# Side-chain changes in a nanobody against a Mycobacteriales hydrolase-like protein

How does a binder grip a surface rich in small side chains? This site on the KANL3/Tex30 alpha/beta hydrolase-like domain-containing protein from Mycobacteriales mixes alanine, glycine and threonine with larger hydrophobic and charged residues. A nanobody has to cover the nonpolar parts while compensating any polar groups it removes from water.

The structures and binding effects described here are all computed, and it would take experiments to confirm them.

Target sequence: MRYNLPYRRRRPTGPPSGSAATDRAGIVEAITVCRDLAPGPLIAGGHSYGGRQTSMVVAAGEAPVDVLTLFSYPLHPPGKPERLRTEHLPDITVPTVFTHGTSDPFGTPDELRTAAALIGGTTAVVEIASARHDLRSKTLNVPALAVDAALQLLGRE

Starting nanobody: QWQLVESGGGLVQAGGSLRLSCTASGFTYRIYLMGWYRQTAGNEREWVAFIFSDGGPYYADSVKGRFTISRDNAKNTVYLQMNSLKPEDTAVYYCAAKNLKVLGYSGFLLYWGQGTPVTVSS

Predicted starting complex, target first:
Amino acid sequence: MRYNLPYRRRRPTGPPSGSAATDRAGIVEAITVCRDLAPGPLIAGGHSYGGRQTSMVVAAGEAPVDVLTLFSYPLHPPGKPERLRTEHLPDITVPTVFTHGTSDPFGTPDELRTAAALIGGTTAVVEIASARHDLRSKTLNVPALAVDAALQLLGRE
Amino acid sequence: QWQLVESGGGLVQAGGSLRLSCTASGFTYRIYLMGWYRQTAGNEREWVAFIFSDGGPYYADSVKGRFTISRDNAKNTVYLQMNSLKPEDTAVYYCAAKNLKVLGYSGFLLYWGQGTPVTVSS
Repeated sequence: MRYNLPYRRRRPTGPPSGSAATDRAGIVEAITVCRDLAPGPLIAGGHSYGGRQTSMVVAAGEAPVDVLTLFSYPLHPPGKPERLRTEHLPDITVPTVFTHGTSDPFGTPDELRTAAALIGGTTAVVEIASARHDLRSKTLNVPALAVDAALQLLGRE
Repeated sequence: QWQLVESGGGLVQAGGSLRLSCTASGFTYRIYLMGWYRQTAGNEREWVAFIFSDGGPYYADSVKGRFTISRDNAKNTVYLQMNSLKPEDTAVYYCAAKNLKVLGYSGFLLYWGQGTPVTVSS
């Protein structure tokens, strides 16, 4: 069995083992290992599903992180903007970065700004022009922009 | 400079009611969201309720149906009506405000009041 570490996806295949609680337990373990291995601030998160699971771990107080970084947070299913995945967000009290494509069908820039306001900590929303859910850009270094935003939030506290 | 001034805390018997208020002043940018957190000794702050400047209240499951948040935008004041109070509602209640800040990103800064204690006796 493979685990999705804070910077890597968990469970690369298959619906047969799709327990979200199992995935979150793996995320808790990975954060604990990272904390033991390196001193200094810990930035954790993920893309889409993995980011959302990490956000739930943080909201539950199950693993402390210094900054949460969420790539293409899947705010709602495409075409169903009323089915918001926001209930846990106010319980997130750490600085949080959303990195989001302006053409992402899982949430518009305005919808994501509303979700970011629910976070119980300081937030930044890094918009990637014309990018979709995969955050591909031919002109922007998306990971560098996200790290820059996370570091600015750390310095603000 | 900015202030968040809370009032309305105190001692009340179980089953009773209290109304908290929080007035914001001195903010340079528009206050987008106001709300309440609470904290018991030795625990992290727990979210209670938020309300946006354009309506839309949100509640933690533990207070739904008992607490009502409302807002007077002209006065930059948020209210928390707490009904059917229980001993487990005993906490220091903190006003929270988020304003929209123009940085190189869209984003929100979070500001805290000093807290107002609420005690619910059995």

Numbering is sequential along each chain and follows no antibody scheme. Each round makes one change to the baseline, the best nanobody so far.

## Round 1: Ser106Leu

Ser106Leu leaves predicted affinity about the same, so the baseline stays. Binder position 106, in CDR3, pairs its backbone with that of target Val125, a hydrogen bond that either residue can make. Some contacts disappear elsewhere, including the bond from binder Tyr105 to target Asp148, at no evident net cost.

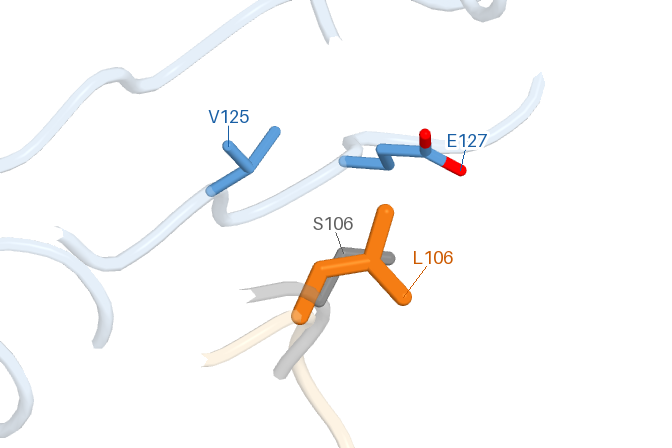
Ser106Leu near target Val125 and Glu127, with the old side chain gray, the new one orange and target residues blue. Dashes in these pictures mark polar contacts in a single prediction; some don't hold up in repeat predictions, and the text doesn't count them.

## Round 2: Phe108Ser

The calculation is indifferent to Phe108Ser, and phenylalanine stays. The CDR3 ring lies against target Arg113, Ala116 and Ala117. Serine gives up that packing but keeps the backbone pairing with target Thr123 and adds a side-chain hydrogen bond to it, while binder Ser106 gains one to Arg113. These polar gains may offset the lost ring.

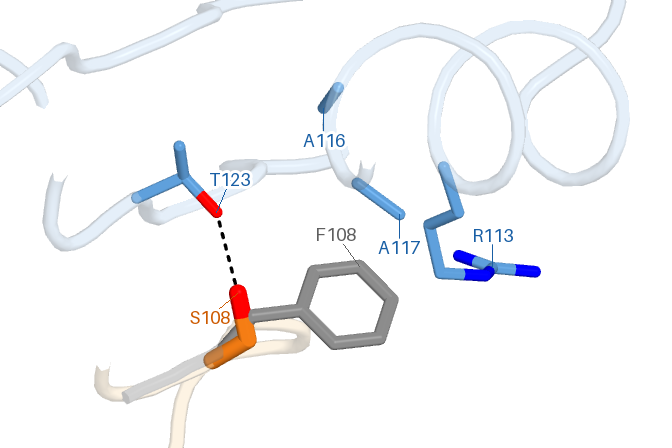
Phe108Ser with target Arg113, Ala116, Ala117 and Thr123.

## Round 3: Leu109Thr

Leu109Thr is disfavored by the calculation and dropped. This CDR3 leucine rests against target Thr122. The variant cannot be placed reliably on the target, so its contacts are unknown, though a shorter, more polar side chain may cover that spot poorly.

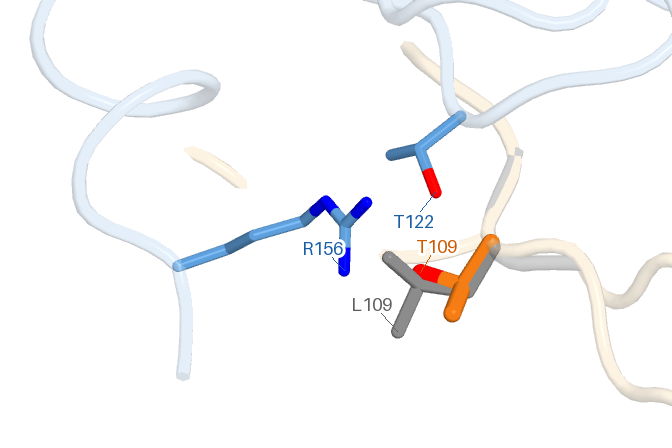
Leu109Thr with target Thr122 and Arg156.

## Round 4: Phe50Ile

With Phe50Ile, predicted affinity is essentially unchanged, and the baseline stands. The CDR2 phenylalanine covers target Pro90 and Leu118, whereas isoleucine only grazes Leu118. Binder Trp47 gains a hydrogen bond to target Asp91, while binder Tyr37 and Lys98 lose theirs to the backbones of target Pro90 and Ala116, respectively. The patch appears to tolerate some rearrangement.

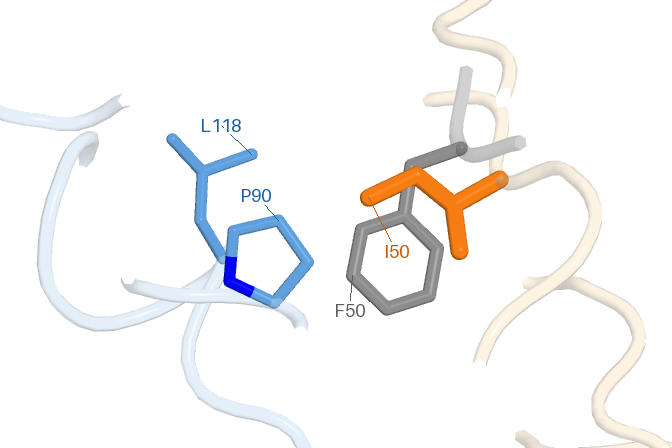
Phe50Ile beside target Pro90 and Leu118.

## Round 5: Leu109Gln

The Leu109Gln variant is expected to be a weaker binder and is set aside. As with threonine, no dependable bound arrangement emerges. Both a short and a long polar replacement fare worse, suggesting that leucine's hydrophobicity matters, either against target Thr122 or within CDR3 itself.

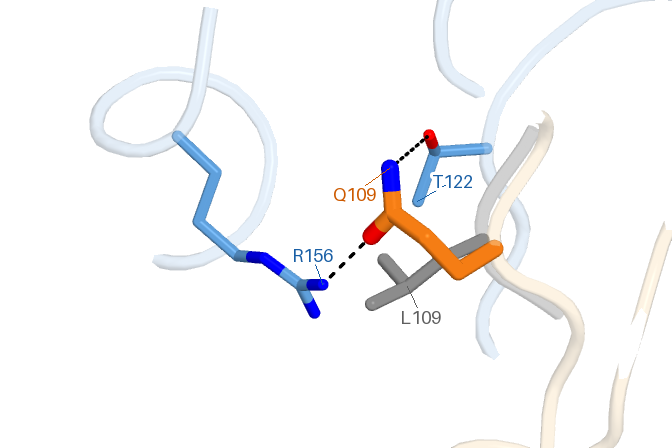
Leu109Gln with target Thr122 and Arg156.

## Round 6: Gly107Ile

Gly107Ile is favored by the calculation and becomes the baseline. The CDR3 glycine only brushes target Thr123 and Ala124, and isoleucine extends that light contact to Thr122 and Leu153. Binder Phe108 and Leu109 gain packing against target Thr123 and Arg156, respectively, although binder Tyr105 loses its bond to target Asp148. The branched side chain may both fill space and steady the loop.

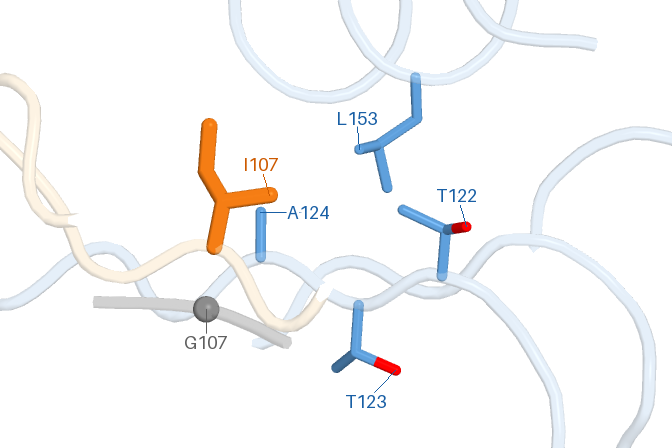
Gly107Ile among target Thr122, Thr123, Ala124 and Leu153.

## Round 7: Lys98Gln

Predicted affinity is far lower with Lys98Gln, so lysine stays. This CDR3 residue lies against target Ala117 and hydrogen-bonds to the backbone of Ala117, Ile119 and Gly121. An ammonium group suits the carbonyl oxygens exposed where a helix ends. Shorter, neutral glutamine probably cannot replace it, though the variant's placement is too uncertain to show this.

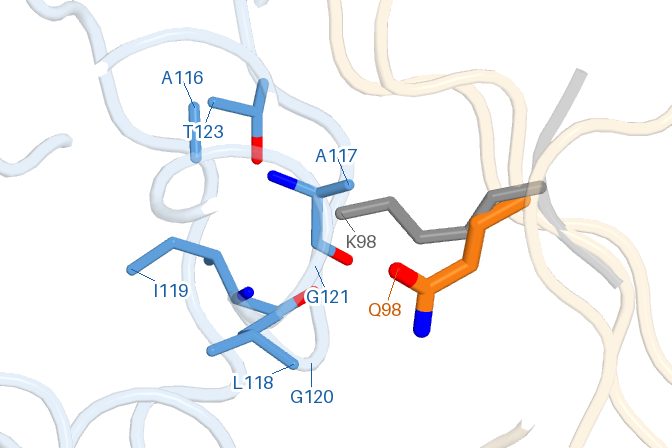
Lys98Gln, with the variant laid onto the earlier design's pose, beside target Ala116 through Gly121 and Thr123.

## Round 8: Ser106Gly

Ser106Gly gives lower predicted affinity and is discarded. The backbone bond to target Val125 survives, so the contacts offer no explanation. Since leucine is tolerated here, glycine's extra flexibility is a plausible cause.

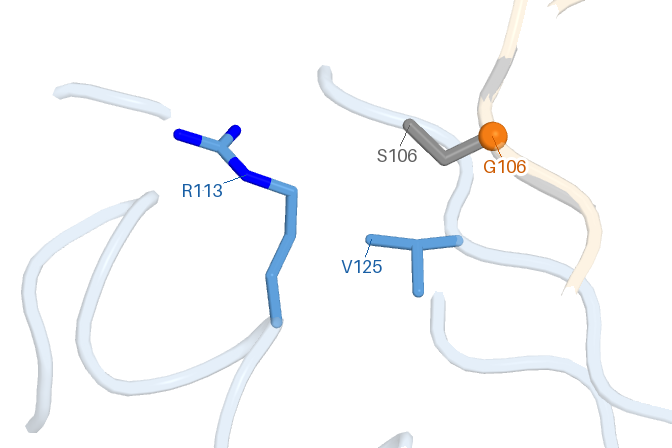
Ser106Gly near target Arg113 and Val125.

## Round 9: Gly104Gln

The Gly104Gln variant is expected to be a stronger binder and is carried forward. Glycine at this CDR3 position has no persistent target contact, while glutamine just reaches target Leu145. Binder Lys98 also loses its bond to target Gly121, so the contacts account poorly for the gain. A less flexible loop may contribute.

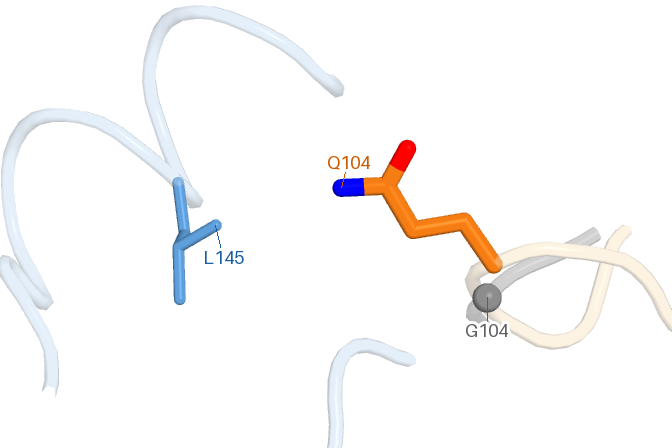
Gly104Gln beside target Leu145.

## Round 10: Tyr32Arg

The calculation disfavors Tyr32Arg, and tyrosine is retained. The CDR1 ring sits against target Ala117, whereas arginine finds no lasting partner. Binder Lys98 regains its bond to target Gly121, but that apparently does not repay the lost cover over alanine's methyl group.

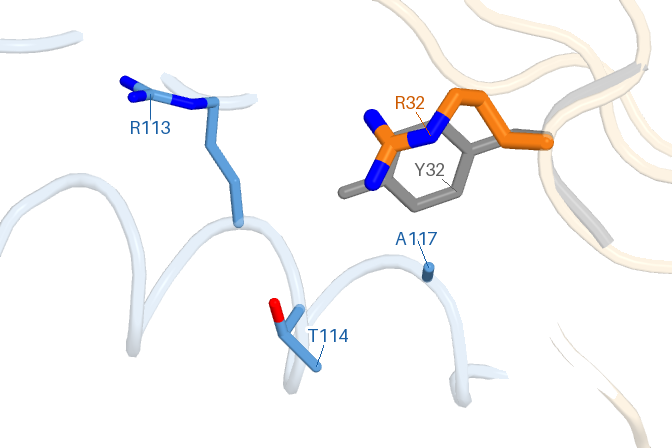
Tyr32Arg with target Arg113, Thr114 and Ala117.

## Round 11: Leu100Lys

Leu100Lys is strongly disfavored by the calculation and rejected. The CDR3 leucine only skims target Arg113, and lysine holds no consistent contact. Binder Phe108 also loses packing against target Ala116 and Thr123. Because removing that ring is tolerated in round 2, repulsion from Arg113 or a disturbed loop seems a likelier cause than the lost packing alone.

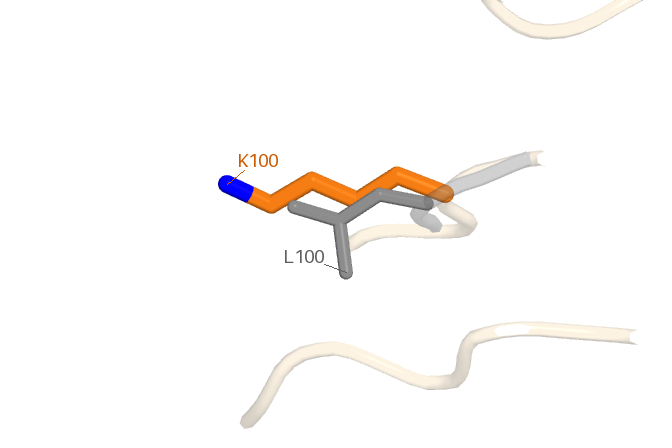
Leu100Lys, with the old binder laid onto the new pose and no target residue close enough to draw.

## Round 12: Leu110Tyr

With Leu110Tyr, the nanobody is expected to be a much weaker binder, so leucine remains. Both side chains lie over target Gly120 and Gly121 from CDR3. Binder Leu109 loses contact with target Arg156, while binder Lys98 gains a bond to the backbone of target Ala116. These shifts hardly explain so large a penalty, though the rigid ring may fit awkwardly.

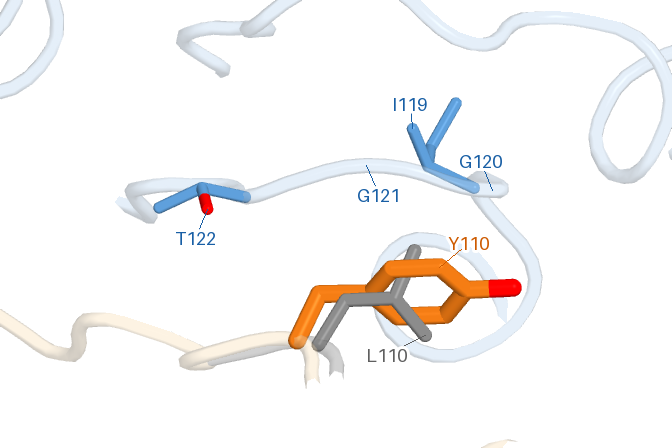
Leu110Tyr with target Ile119, Gly120, Gly121 and Thr122.

## Round 13: Tyr105Phe

Tyr105Phe sharply lowers predicted affinity and is not kept. Either CDR3 ring contacts target Ala124, Val126 and Ala149, and phenylalanine adds Gln152. Only the hydroxyl is removed, yet it shows no target hydrogen bond in this baseline. Its bond to target Asp148 in the starting design suggests a polar role that the current contacts miss.

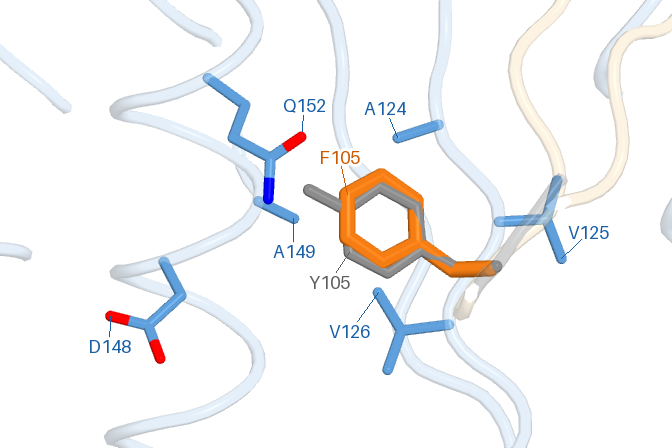
Tyr105Phe among target Ala124, Val126, Asp148, Ala149 and Gln152.

## Round 14: Ile107Tyr

Predicted affinity is higher with Ile107Tyr, which joins the baseline. Where isoleucine makes glancing contacts, tyrosine settles against target Ala124 and Leu153 and hydrogen-bonds to Gln152. Binder Tyr105 trades its contact with Ala124 for bonds to target Asp148 and the Leu145 backbone, while binder Leu109 leaves target Arg156. A polar-tipped ring seems well matched to this mixed surface between strand and helix.

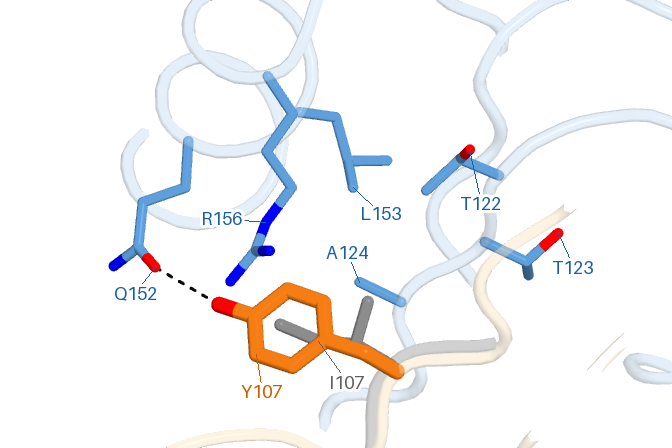
Ile107Tyr with target Ala124, Gln152, Leu153 and neighboring residues.

## Round 15: Leu33Met

Leu33Met is disfavored by the calculation, leaving the baseline intact. The CDR1 leucine presses against target Ala117, which methionine only brushes. Both are hydrophobic, so leucine's branched shape probably makes the difference.

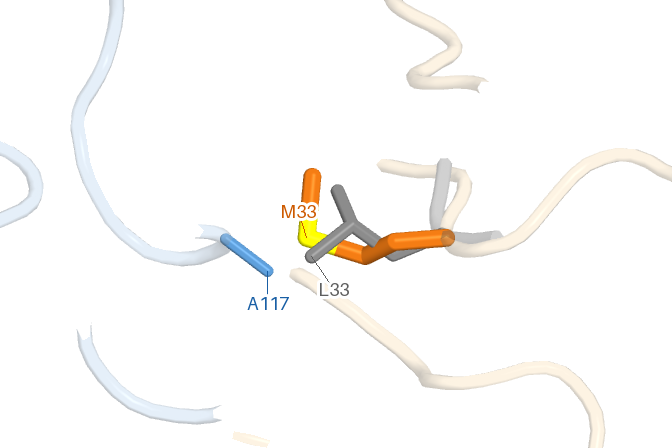
Leu33Met beside target Ala117.

## Round 16: Gln104Gly

The reversal Gln104Gly lowers predicted affinity, so glutamine stays. In this baseline it lightly touches target Asp148 and Gln152, contacts that glycine loses. Glutamine is thus preferred here and in round 9 despite different partners, which fits an effect on loop shape or loose surface contact.

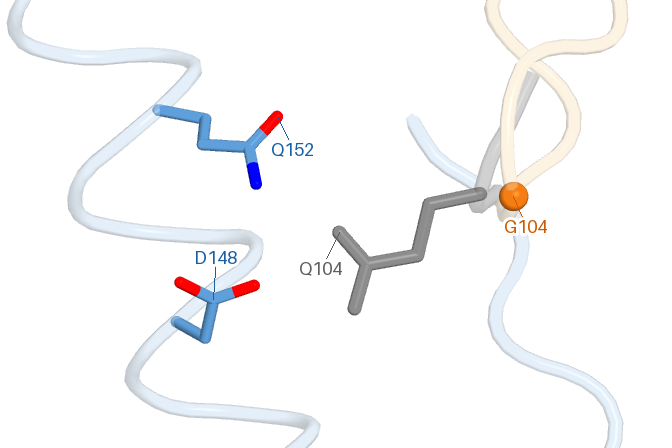
Gln104Gly near target Asp148 and Gln152.

## Round 17: Pro57Thr

Pro57Thr makes no appreciable difference to predicted affinity, and proline is kept. Neither residue engages the target steadily from this CDR2 position. Elsewhere, binder Trp47 and Lys98 gain bonds to target Asp91 and the Gly121 backbone, respectively, while binder Tyr37 loses its bond to target Pro90.

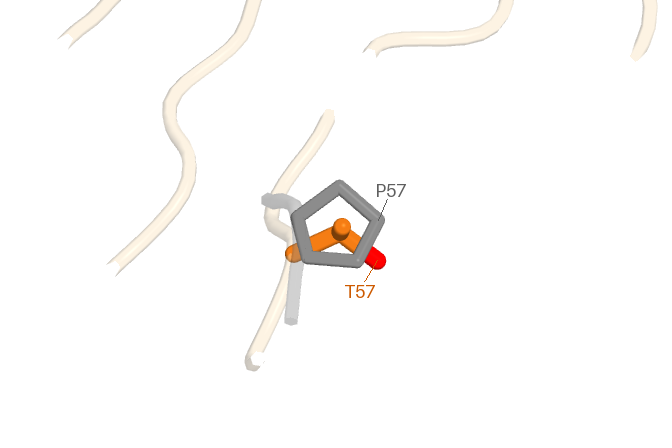
Pro57Thr, with no target residue near enough to be drawn.

## What this target wants from a binder

The best design is the baseline from round 14. It carries Gly104Gln and Gly107Tyr relative to the start, and its predicted affinity is far higher.

Final nanobody: QWQLVESGGGLVQAGGSLRLSCTASGFTYRIYLMGWYRQTAGNEREWVAFIFSDGGPYYADSVKGRFTISRDNAKNTVYLQMNSLKPEDTAVYYCAAKNLKVLQYSYFLLYWGQGTPVTVSS

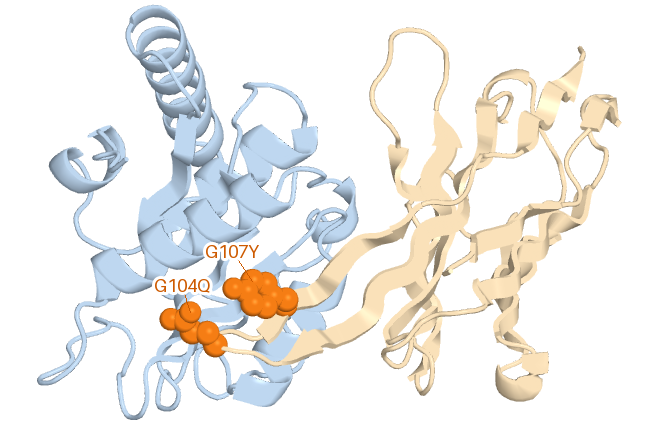
The final complex, with the target pale blue, the binder pale orange and side chains that differ from the start as orange spheres.

The predictions favor a CDR3 that pairs its backbone with target Thr123 and Val125 through binder positions 108 and 106. Beside that pairing, they favor tyrosines at binder positions 105 and 107, whose rings cover nonpolar surface while their hydroxyls reach target Asp148 and Gln152. Binder Lys98 supplies a positive hydrogen-bond donor for the target backbone around Ala117 and Ile119.

Nonpolar cover completes the modelled interface. Binder Tyr32 and Leu33 meet target Ala117, and binder Leu110 lies over target Gly120 and Gly121. Binder Trp47, Phe50, Phe52 and Tyr58 cover the target's Pro90 and Leu118 patch, although only Phe50 is varied and it tolerates isoleucine. Binder Phe108 likewise tolerates serine.

On the binder, the predictions argue against glycine at 104, 106 or 107, polar replacements for Leu109, and positive charge at 32 or 100. They also disfavor glutamine at 98, phenylalanine at 105, methionine at 33 and tyrosine at 110, so even a chemically similar side chain can be a poor substitute.